The target was a methyltransferase from a seed plant (Spermatophyta), possibly a single domain of it.

Target sequence: MDAYISKEEVFTAEAGYWKMFVKSNLHRLGWKLHNVRNVMDMKAKFGGFAAALIAEDADCWVMNVVPVSGPNTLPVIYDRGLIGVAHDWCEPFDTHPRTYDLLHASGLFSIEKRRCEIAYIILEMDRILRPGGHAYIQDSLSILVEIEAIAKSVGWRTIMFDTEEGTYGSRKVLYCQKQVLHDRVIGL

Starting binder sequence: SKELEEEKQHIKAFKKLLKKLVKRLKNTTDDEKAKRIKEQIEYVIEVLKEYGVKVIVINLEIIEL

The two are predicted to dock like this:
Amino acid sequence: MDAYISKEEVFTAEAGYWKMFVKSNLHRLGWKLHNVRNVMDMKAKFGGFAAALIAEDADCWVMNVVPVSGPNTLPVIYDRGLIGVAHDWCEPFDTHPRTYDLLHASGLFSIEKRRCEIAYIILEMDRILRPGGHAYIQDSLSILVEIEAIAKSVGWRTIMFDTEEGTYGSRKVLYCQKQVLHDRVIGL
Amino acid sequence: SKELEEEKQHIKAFKKLLKKLVKRLKNTTDDEKAKRIKEQIEYVIEVLKEYGVKVIVINLEIIEL
Repeated sequence: MDAYISKEEVFTAEAGYWKMFVKSNLHRLGWKLHNVRNVMDMKAKFGGFAAALIAEDADCWVMNVVPVSGPNTLPVIYDRGLIGVAHDWCEPFDTHPRTYDLLHASGLFSIEKRRCEIAYIILEMDRILRPGGHAYIQDSLSILVEIEAIAKSVGWRTIMFDTEEGTYGSRKVLYCQKQVLHDRVIGL
Repeated sequence: SKELEEEKQHIKAFKKLLKKLVKRLKNTTDDEKAKRIKEQIEYVIEVLKEYGVKVIVINLEIIEL
């Protein structure tokens, strides 16, 4: 076997991983995903998460964001017919509040925490998520525990679980849901 | 109650974020960055209002009403 994996082999491995991730979690996501229209992948890499949603016939739009702190993968994303932008997650994103139904972030916080407080990234996620919106965050356990504490402090509901993976091992996933506050106002 | 204590914690967290954002705004000279930080401040003020906490920012000072 080649000691160094080619760019094409990395692409194929990523595509396979996200296909399996989406398929394995579609029952959980599928109930909510049928009403999910606006999706952002906050660290999109080659666009594999978006491609996996398309392959499962999800009726949604995915904004693929490539952090400026990492490799520029936008050409690959564009070659796949996907949309994407570059962004510095240590700065606010240029979009209206309450725009997205679902945010996905894999490996984002491990890169950005050395550049800025992750609380600013969590605030931006809270701002751009609509009430009741979802976030799926994958990172090391130590980072996810830190994120979970911040998420709970701003009123998100959180659930931590393990993924099923092929030969490359499992990952921890932090599921978050932004809460709807109007029951406090109305007294329902 | 437990719900009331959780609400107090959320308010505390957003107030802390507001203070950090105002400090960040004070230290920002780039007009585009400042605009986006102001949008975050406006968002946090609106969240606090949903919790029944009324605040304003005047001359980079936070005033709770």

All structures and all effects of substitutions were computed predictions rather than measurements.

## Variant 1: L17D and E46T

Leu17, in the binder's first helix, grazed target Ala119, Leu123 and Val154, while Glu46, in the second, brushed target Arg98. With L17D and E46T in the binder, predicted affinity fell sharply, and the starting design remained the baseline. The binder adopted a different pose, with Asp17 meeting target His27 and Arg28 and Thr46 making no lasting contact. A carboxylate probably suited the original hydrophobic patch poorly.

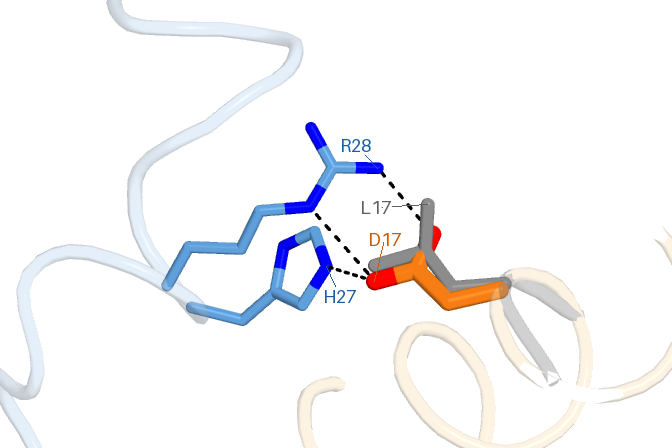
L17D near target His27 and Arg28, with the old binder laid onto the new pose (old side chain gray, new one orange, target residues blue). Only one of the repeated predictions is pictured each time, with dashes for its possible hydrogen bonds; the discussion ignores those that don't recur across predictions.

## Variant 2: A13D, F14W, L21A and R24K

In the binder, Ala13 rested on target Ser153, Phe14 on Val154, and Leu21 on Tyr120 and Leu123; Arg24 bonded to the target's Cys90 backbone and Glu91. Swapping in A13D, F14W, L21A and R24K left a weaker predicted binder. Asp13 and Lys24 preserved the old contacts, Trp14 additionally reached target Leu123 and Asp126, and Ala21 lost touch. Binder Lys33 lost its salt bridge and Tyr43 left target Leu123, but no single substitution could be blamed.

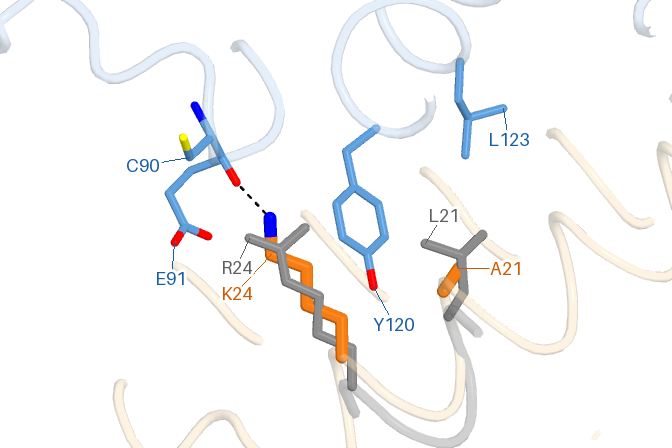
R24K and L21A with target Cys90, Glu91, Tyr120 and Leu123.

## Variant 3: K33E and E50I

Binder Lys33 formed a salt bridge with target Glu91, and binder Glu50 formed one with Arg98 while leaning on Leu181. The K33E/E50I variant's predicted affinity was far below the baseline's. No reliable binding arrangement emerged. Both charge pairs were removed, and Glu33 may have repelled target Glu91.

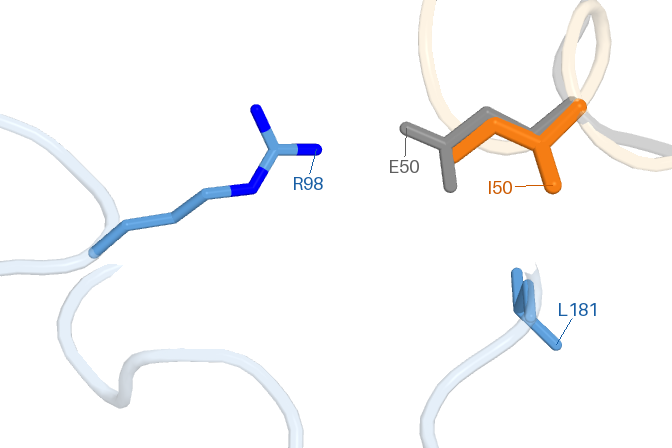
E50I near target Arg98 and Leu181, with the variant laid onto the baseline pose.

## Variant 4: A13E, K33Y, E46K and E50I

Binder Ala13 touched target Ser153, Lys33 paired with Glu91, and Glu46 and Glu50 lay by Arg98, the latter also meeting Leu181. When A13E, K33Y, E46K and E50I went in, modelled affinity dropped steeply. The binder's placement became uncertain. Replacing both acids beside target Arg98, one with a positive charge, plausibly contributed.

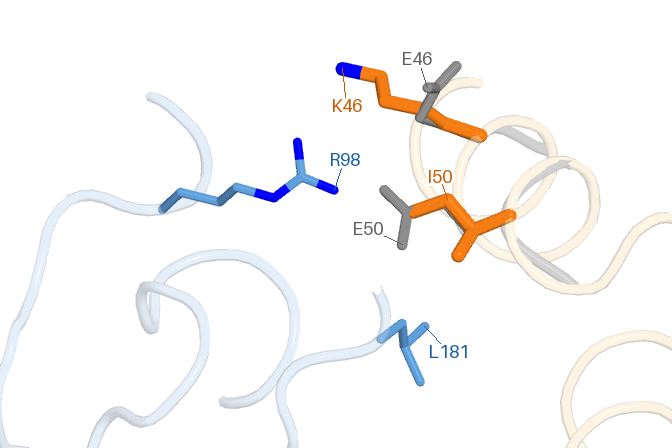
E50I and E46K near target Arg98 and Leu181, with the variant laid onto the baseline pose.

## Variant 5: H10T

Binder His10 lay against target Ser153, Val154 and Gly155, at the end of a helix. Swapping in H10T alone gave a much weaker predicted binder, with no dependable pose. The short, branched threonine probably could not cover this surface as the flat imidazole ring had.

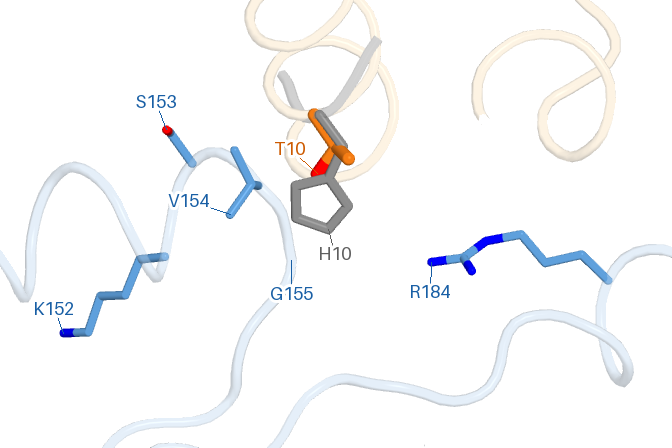
H10T near target Ser153, Val154 and Gly155, with the variant laid onto the baseline pose.

## Variant 6: K33H

Binder Lys33 ran along target Glu91 and paired with its charge. The K33H variant's computed affinity was lower than the baseline's. His33 only skimmed Glu91, and binder Arg36 lost its packing and salt bridge with target Asp94. The shorter, stiffer side chain apparently fitted this acidic loop less well.

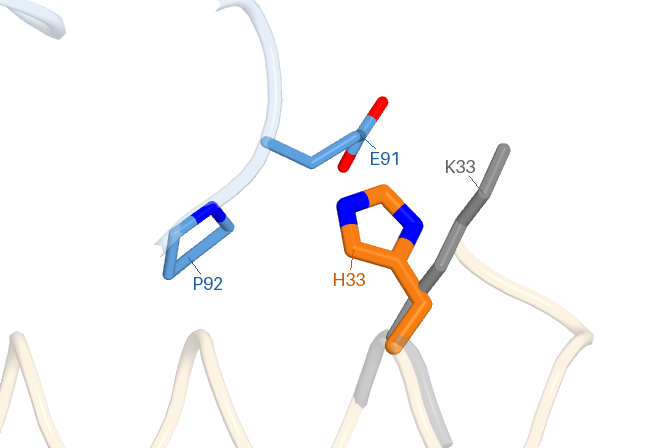
K33H with target Glu91 and Pro92.

## Variant 7: Y43F

Tyr43, in the binder's second helix, nestled against target Leu123, Asp126 and Arg127 and hydrogen-bonded to Lys178 and to both the side chain and backbone of Asp126. With Y43F in place, predicted affinity fell drastically. No credible complex was found. Since only a hydroxyl had been removed, its hydrogen bonds likely anchored the interface.

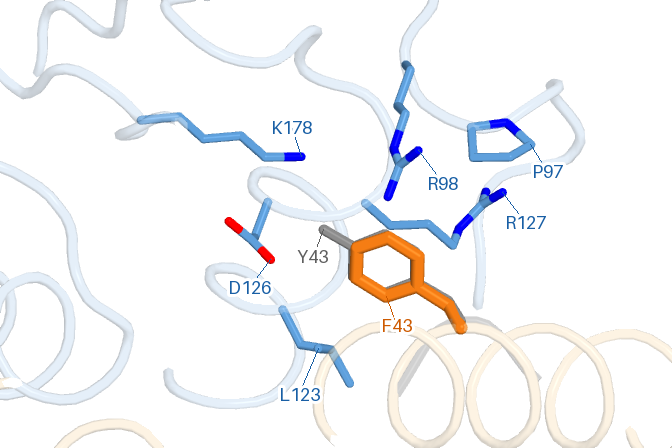
Y43F with target Leu123, Asp126, Arg127 and Lys178.

## Variant 8: L17D

Binder Leu17 made light contact with target Ala119, Leu123 and Val154. Introducing L17D by itself left a weaker predicted binder, though the loss was smaller than in variant 1. The pose changed again, with Asp17 hydrogen-bonding to target His27 and forming a salt bridge with Arg28. Even a lightly touching leucine seemed to matter when the alternative put a charge against nonpolar residues.

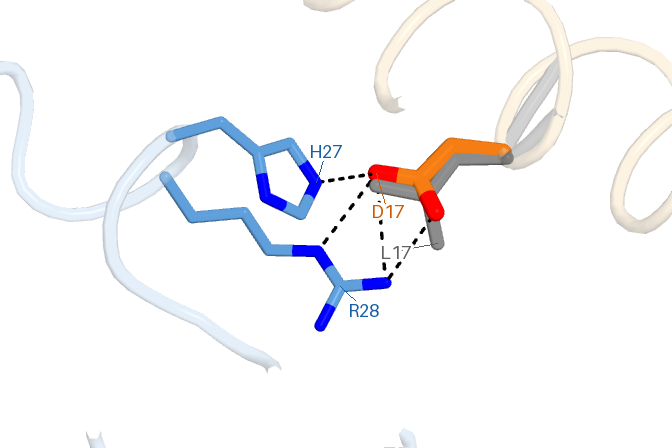
L17D near target His27 and Arg28, with the old binder laid onto the new pose.

## Variant 9: F14Y and R24A

Binder Phe14 sat on target Val154, while Arg24 held the target's Cys90 backbone and Glu91. The F14Y/R24A variant's expected affinity was much lower than the baseline's. It had no well-defined pose. Alanine could supply neither of arginine's polar bonds, making R24A the likelier cause, although the two substitutions were not separated.

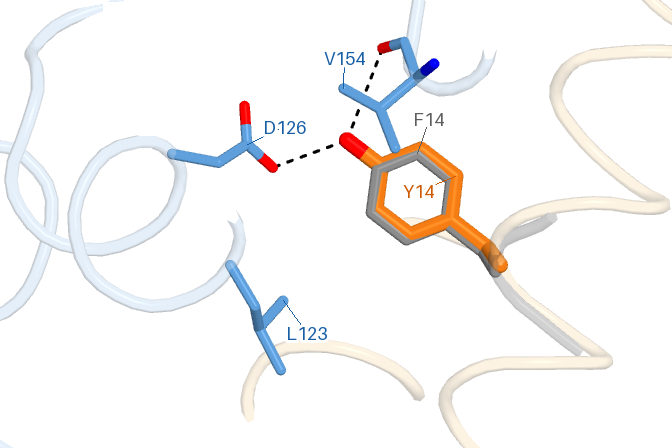
F14Y with target Leu123, Asp126 and Val154.

## Variant 10: E7R, K33R, R36H and Y43F

Binder Glu7 grazed target Arg184, Lys33 paired with Glu91, Arg36 gripped Pro92 and Asp94, and Tyr43 bonded to Asp126 and Lys178. When E7R, K33R, R36H and Y43F were combined, predicted affinity plunged. The binder could not be placed reliably. Y43F had done as much alone, so the other substitutions could not be judged.

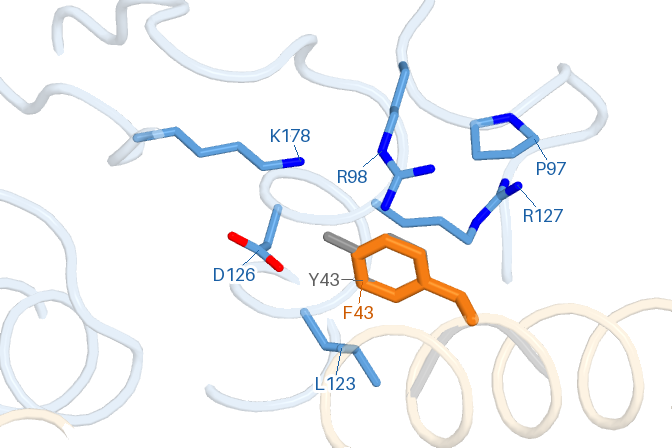
Y43F near target Asp126, Arg127 and Lys178, with the variant laid onto the baseline pose.

## Variant 11: L21A

Leu21, in the binder's first helix, pressed against target Tyr120 and Leu123. Swapping in L21A alone produced a much stronger predicted binder, which became the baseline. Ala21 made no steady contact itself, but binder Phe14 gained target Asp126, Leu17 settled onto Ala119, and Arg24 took over from Lys20 against Tyr120. Removing bulk probably let the helix seat better. In variant 2, the accompanying substitutions had apparently masked this benefit.

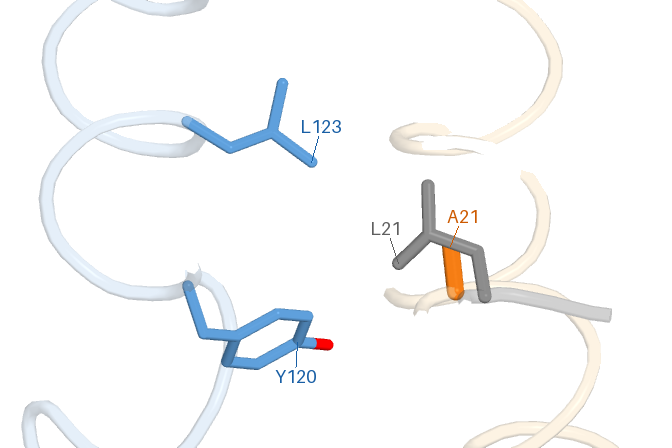
L21A with target Tyr120 and Leu123.

## Variant 12: Q9T, H10Q, R36Y and Q40V

Binder Gln9 brushed target Ser153, His10 covered Val154 and Gly155, and Arg36 lay on Pro92 and Asp94. Binder Gln40 hydrogen-bonded to target Tyr120 and Glu124 and touched Leu123. The Q9T/H10Q/R36Y/Q40V variant's predicted affinity was far lower than the baseline's. The binder moved: Gln10 met target Gly16, Tyr36 met Tyr4, Ile5 and Val76, Val40 met Val10 and Phe46, and Thr9 found no partner. Altering several anchors together probably undid the original fit.

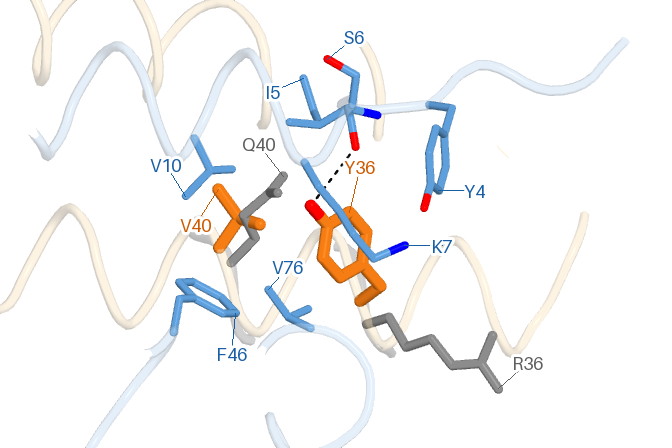
R36Y and Q40V near target Tyr4, Ile5, Val10, Phe46 and Val76, with the old binder laid onto the new pose.

## Variant 13: F14S, R24Y, Q40M and Y43F

Binder Phe14 touched target Asp126 and Val154. Binder Arg24 bonded to target Cys90 and Glu91, Gln40 to Tyr120 and Glu124, and Tyr43 to Asp126 and Lys178. With F14S, R24Y, Q40M and Y43F installed, computed affinity fell heavily. No convincing pose remained. The missing Tyr43 hydroxyl could have sufficed, and the other substitutions removed further polar groups or packing surface.

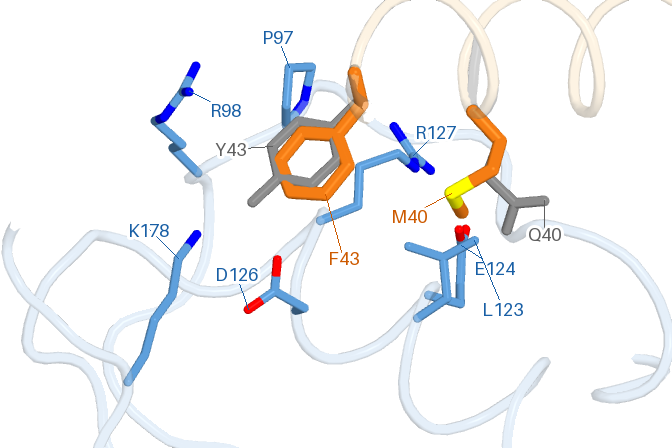
Y43F and Q40M near target Leu123, Glu124, Asp126 and Lys178, with the variant laid onto the baseline pose.

## Variant 14: K33R, E39A, E46Y and E50D

Binder Lys33 paired with target Glu91, and Glu39 skimmed Arg127. Binder Glu46 and Glu50 both formed salt bridges with target Arg98, and Glu50 also reached Leu181 and Arg184. Swapping in K33R, E39A, E46Y and E50D left a far weaker predicted binder. Arg33 kept its bridge, Ala39 lost contact, and Tyr46 only grazed Arg98. Asp50 retained Leu181 and made a backbone hydrogen bond to Arg184, but formed no salt bridge. Leaving target Arg98 without either acidic partner was a plausible cause.

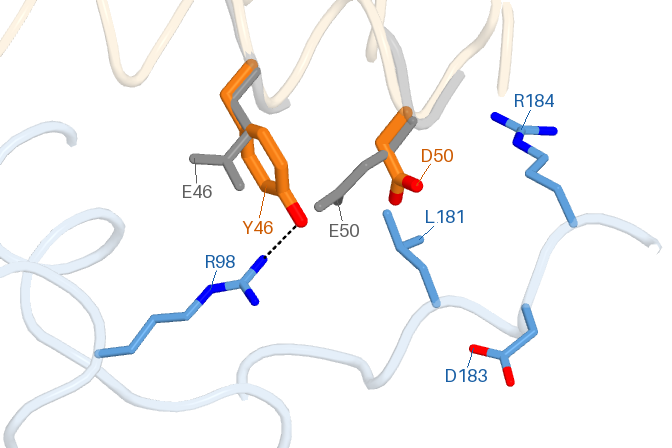
E50D and E46Y with target Arg98, Leu181, Asp183 and Arg184.

## Variant 15: E7D and K35R

Neither Glu7, in the binder's first helix, nor Lys35, in the second, had a persistent target contact in the baseline. The E7D/K35R variant's predicted affinity was higher, and it became the new baseline. Asp7 formed a salt bridge with target Arg184 and Arg35 formed one with Asp94, although binder Gln40 let go of target Tyr120. Both substitutions kept their charge, so the gain probably came from better geometry at the interface edges, in shares that remained unknown.

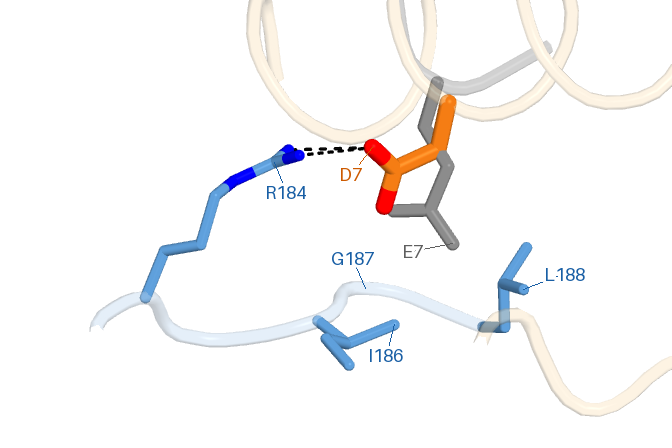
E7D with target Arg184, Ile186, Gly187 and Leu188.

## Variant 16: K33L and E39A

Binder Lys33 now lay against target Glu91 without a salt bridge, and Glu39 sat near the like-charged target Asp94. When K33L and E39A went in, predicted affinity held about level, and neither was carried forward. Leu33 still leaned on Glu91, Ala39 grazed target Arg127, and binder Arg36 gained a bridge to Glu91. Position 33 seemingly needed no charge here, perhaps because Arg36 supplied it.

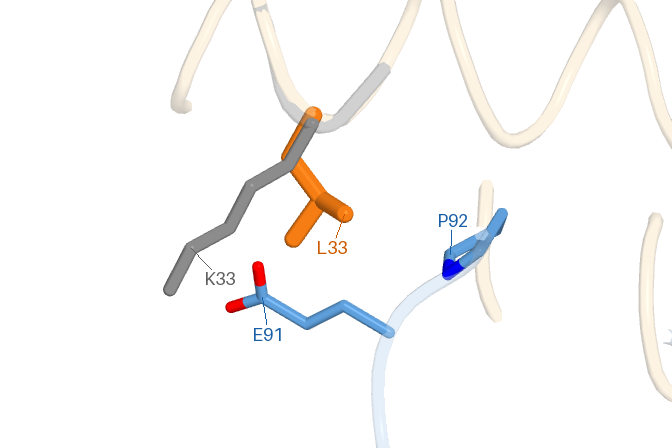
K33L with target Glu91 and Pro92.

## Variant 17: Y51L

Tyr51, in the binder's second helix, rested against target Leu181. Swapping in Y51L gave a weaker predicted binder. Leu51 made only glancing contact with target Leu181 and Arg184, suggesting that the larger aromatic side chain was needed to reach this loop.

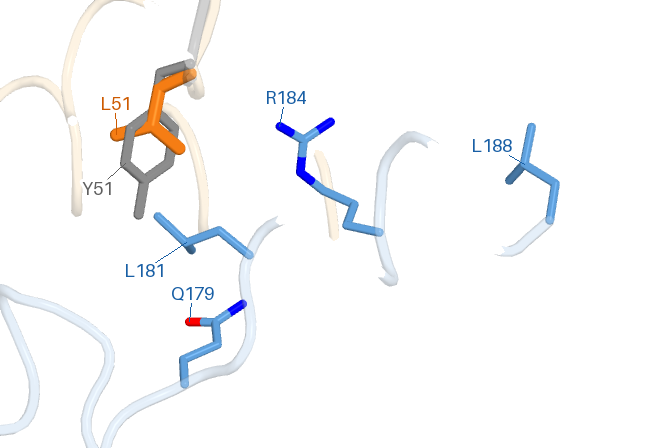
Y51L with target Gln179, Leu181, Arg184 and Leu188.

## Variant 18: F14Y, K20M, K23D and E50L

Binder Phe14 touched target Asp126 and Val154, Lys20 met Glu117 and Tyr120, Glu50 paired with Arg98, and Lys23 had no steady partner. The F14Y/K20M/K23D/E50L variant's predicted affinity exceeded the baseline's, and all the substitutions were kept. Tyr14 added a hydrogen bond to target Asp126, Met20 covered Ala119 and Tyr120, and Asp23 stayed out of contact. Leu50 lay against target Leu181 and Asp183, with a backbone-to-backbone hydrogen bond to Arg184, while binder Gln40 regained Tyr120. New packing and hydrogen bonds apparently outweighed the lost salt bridges, perhaps because binder Glu46 still paired with Arg98. No substitution could be credited individually.

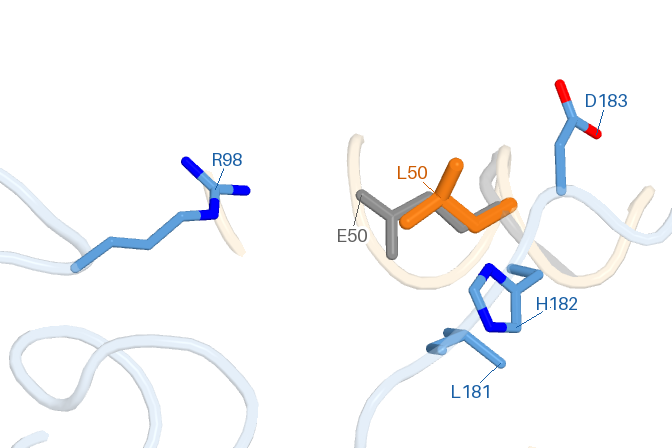
E50L with target Arg98, Leu181, His182 and Asp183.

## The final design

Variant 18 was the best overall, with a confidently modelled interface and far higher predicted affinity than the start. It carried E7D, F14Y, K20M, L21A, K23D, K35R and E50L.

Final binder sequence: SKELEEDKQHIKAYKKLLKMAVDRLKNTTDDEKARRIKEQIEYVIEVLKLYGVKVIVINLEIIEL

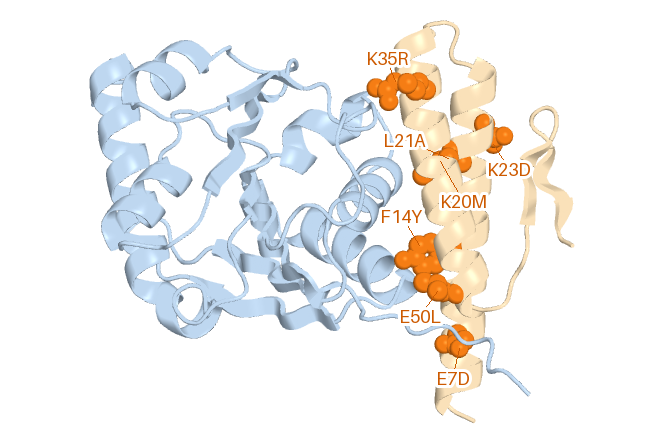
The final complex, with the target pale blue, the binder pale orange and side chains that differ from the start as orange spheres.

## What the target wanted

The predictions favored keeping binder Tyr43, whose hydroxyl could bond to target Asp126 and Lys178, His10 against Val154 and Gly155, and aromatic Tyr51 on Leu181. Along the target helix from Ala119 to Leu123, they favored a nonpolar binder residue at 17 and a small one at 21. These preferences had the support of single substitutions.

Combined variants suggested retaining binder Arg24 and Arg36 for the target loop from Cys90 to Asp94, Gln40 for Tyr120 and Glu124, and Glu46 for Arg98. They also favored binder Asp7 and Arg35 as edge salt bridges, and Tyr14, Met20 and Leu50 as a group. Position 33 tolerated leucine in one combination.

The predictions argued against phenylalanine at binder position 43, threonine at 10, aspartate at 17, leucine at 21 or 51, and histidine at 33, and more tentatively against removing both acids facing target Arg98.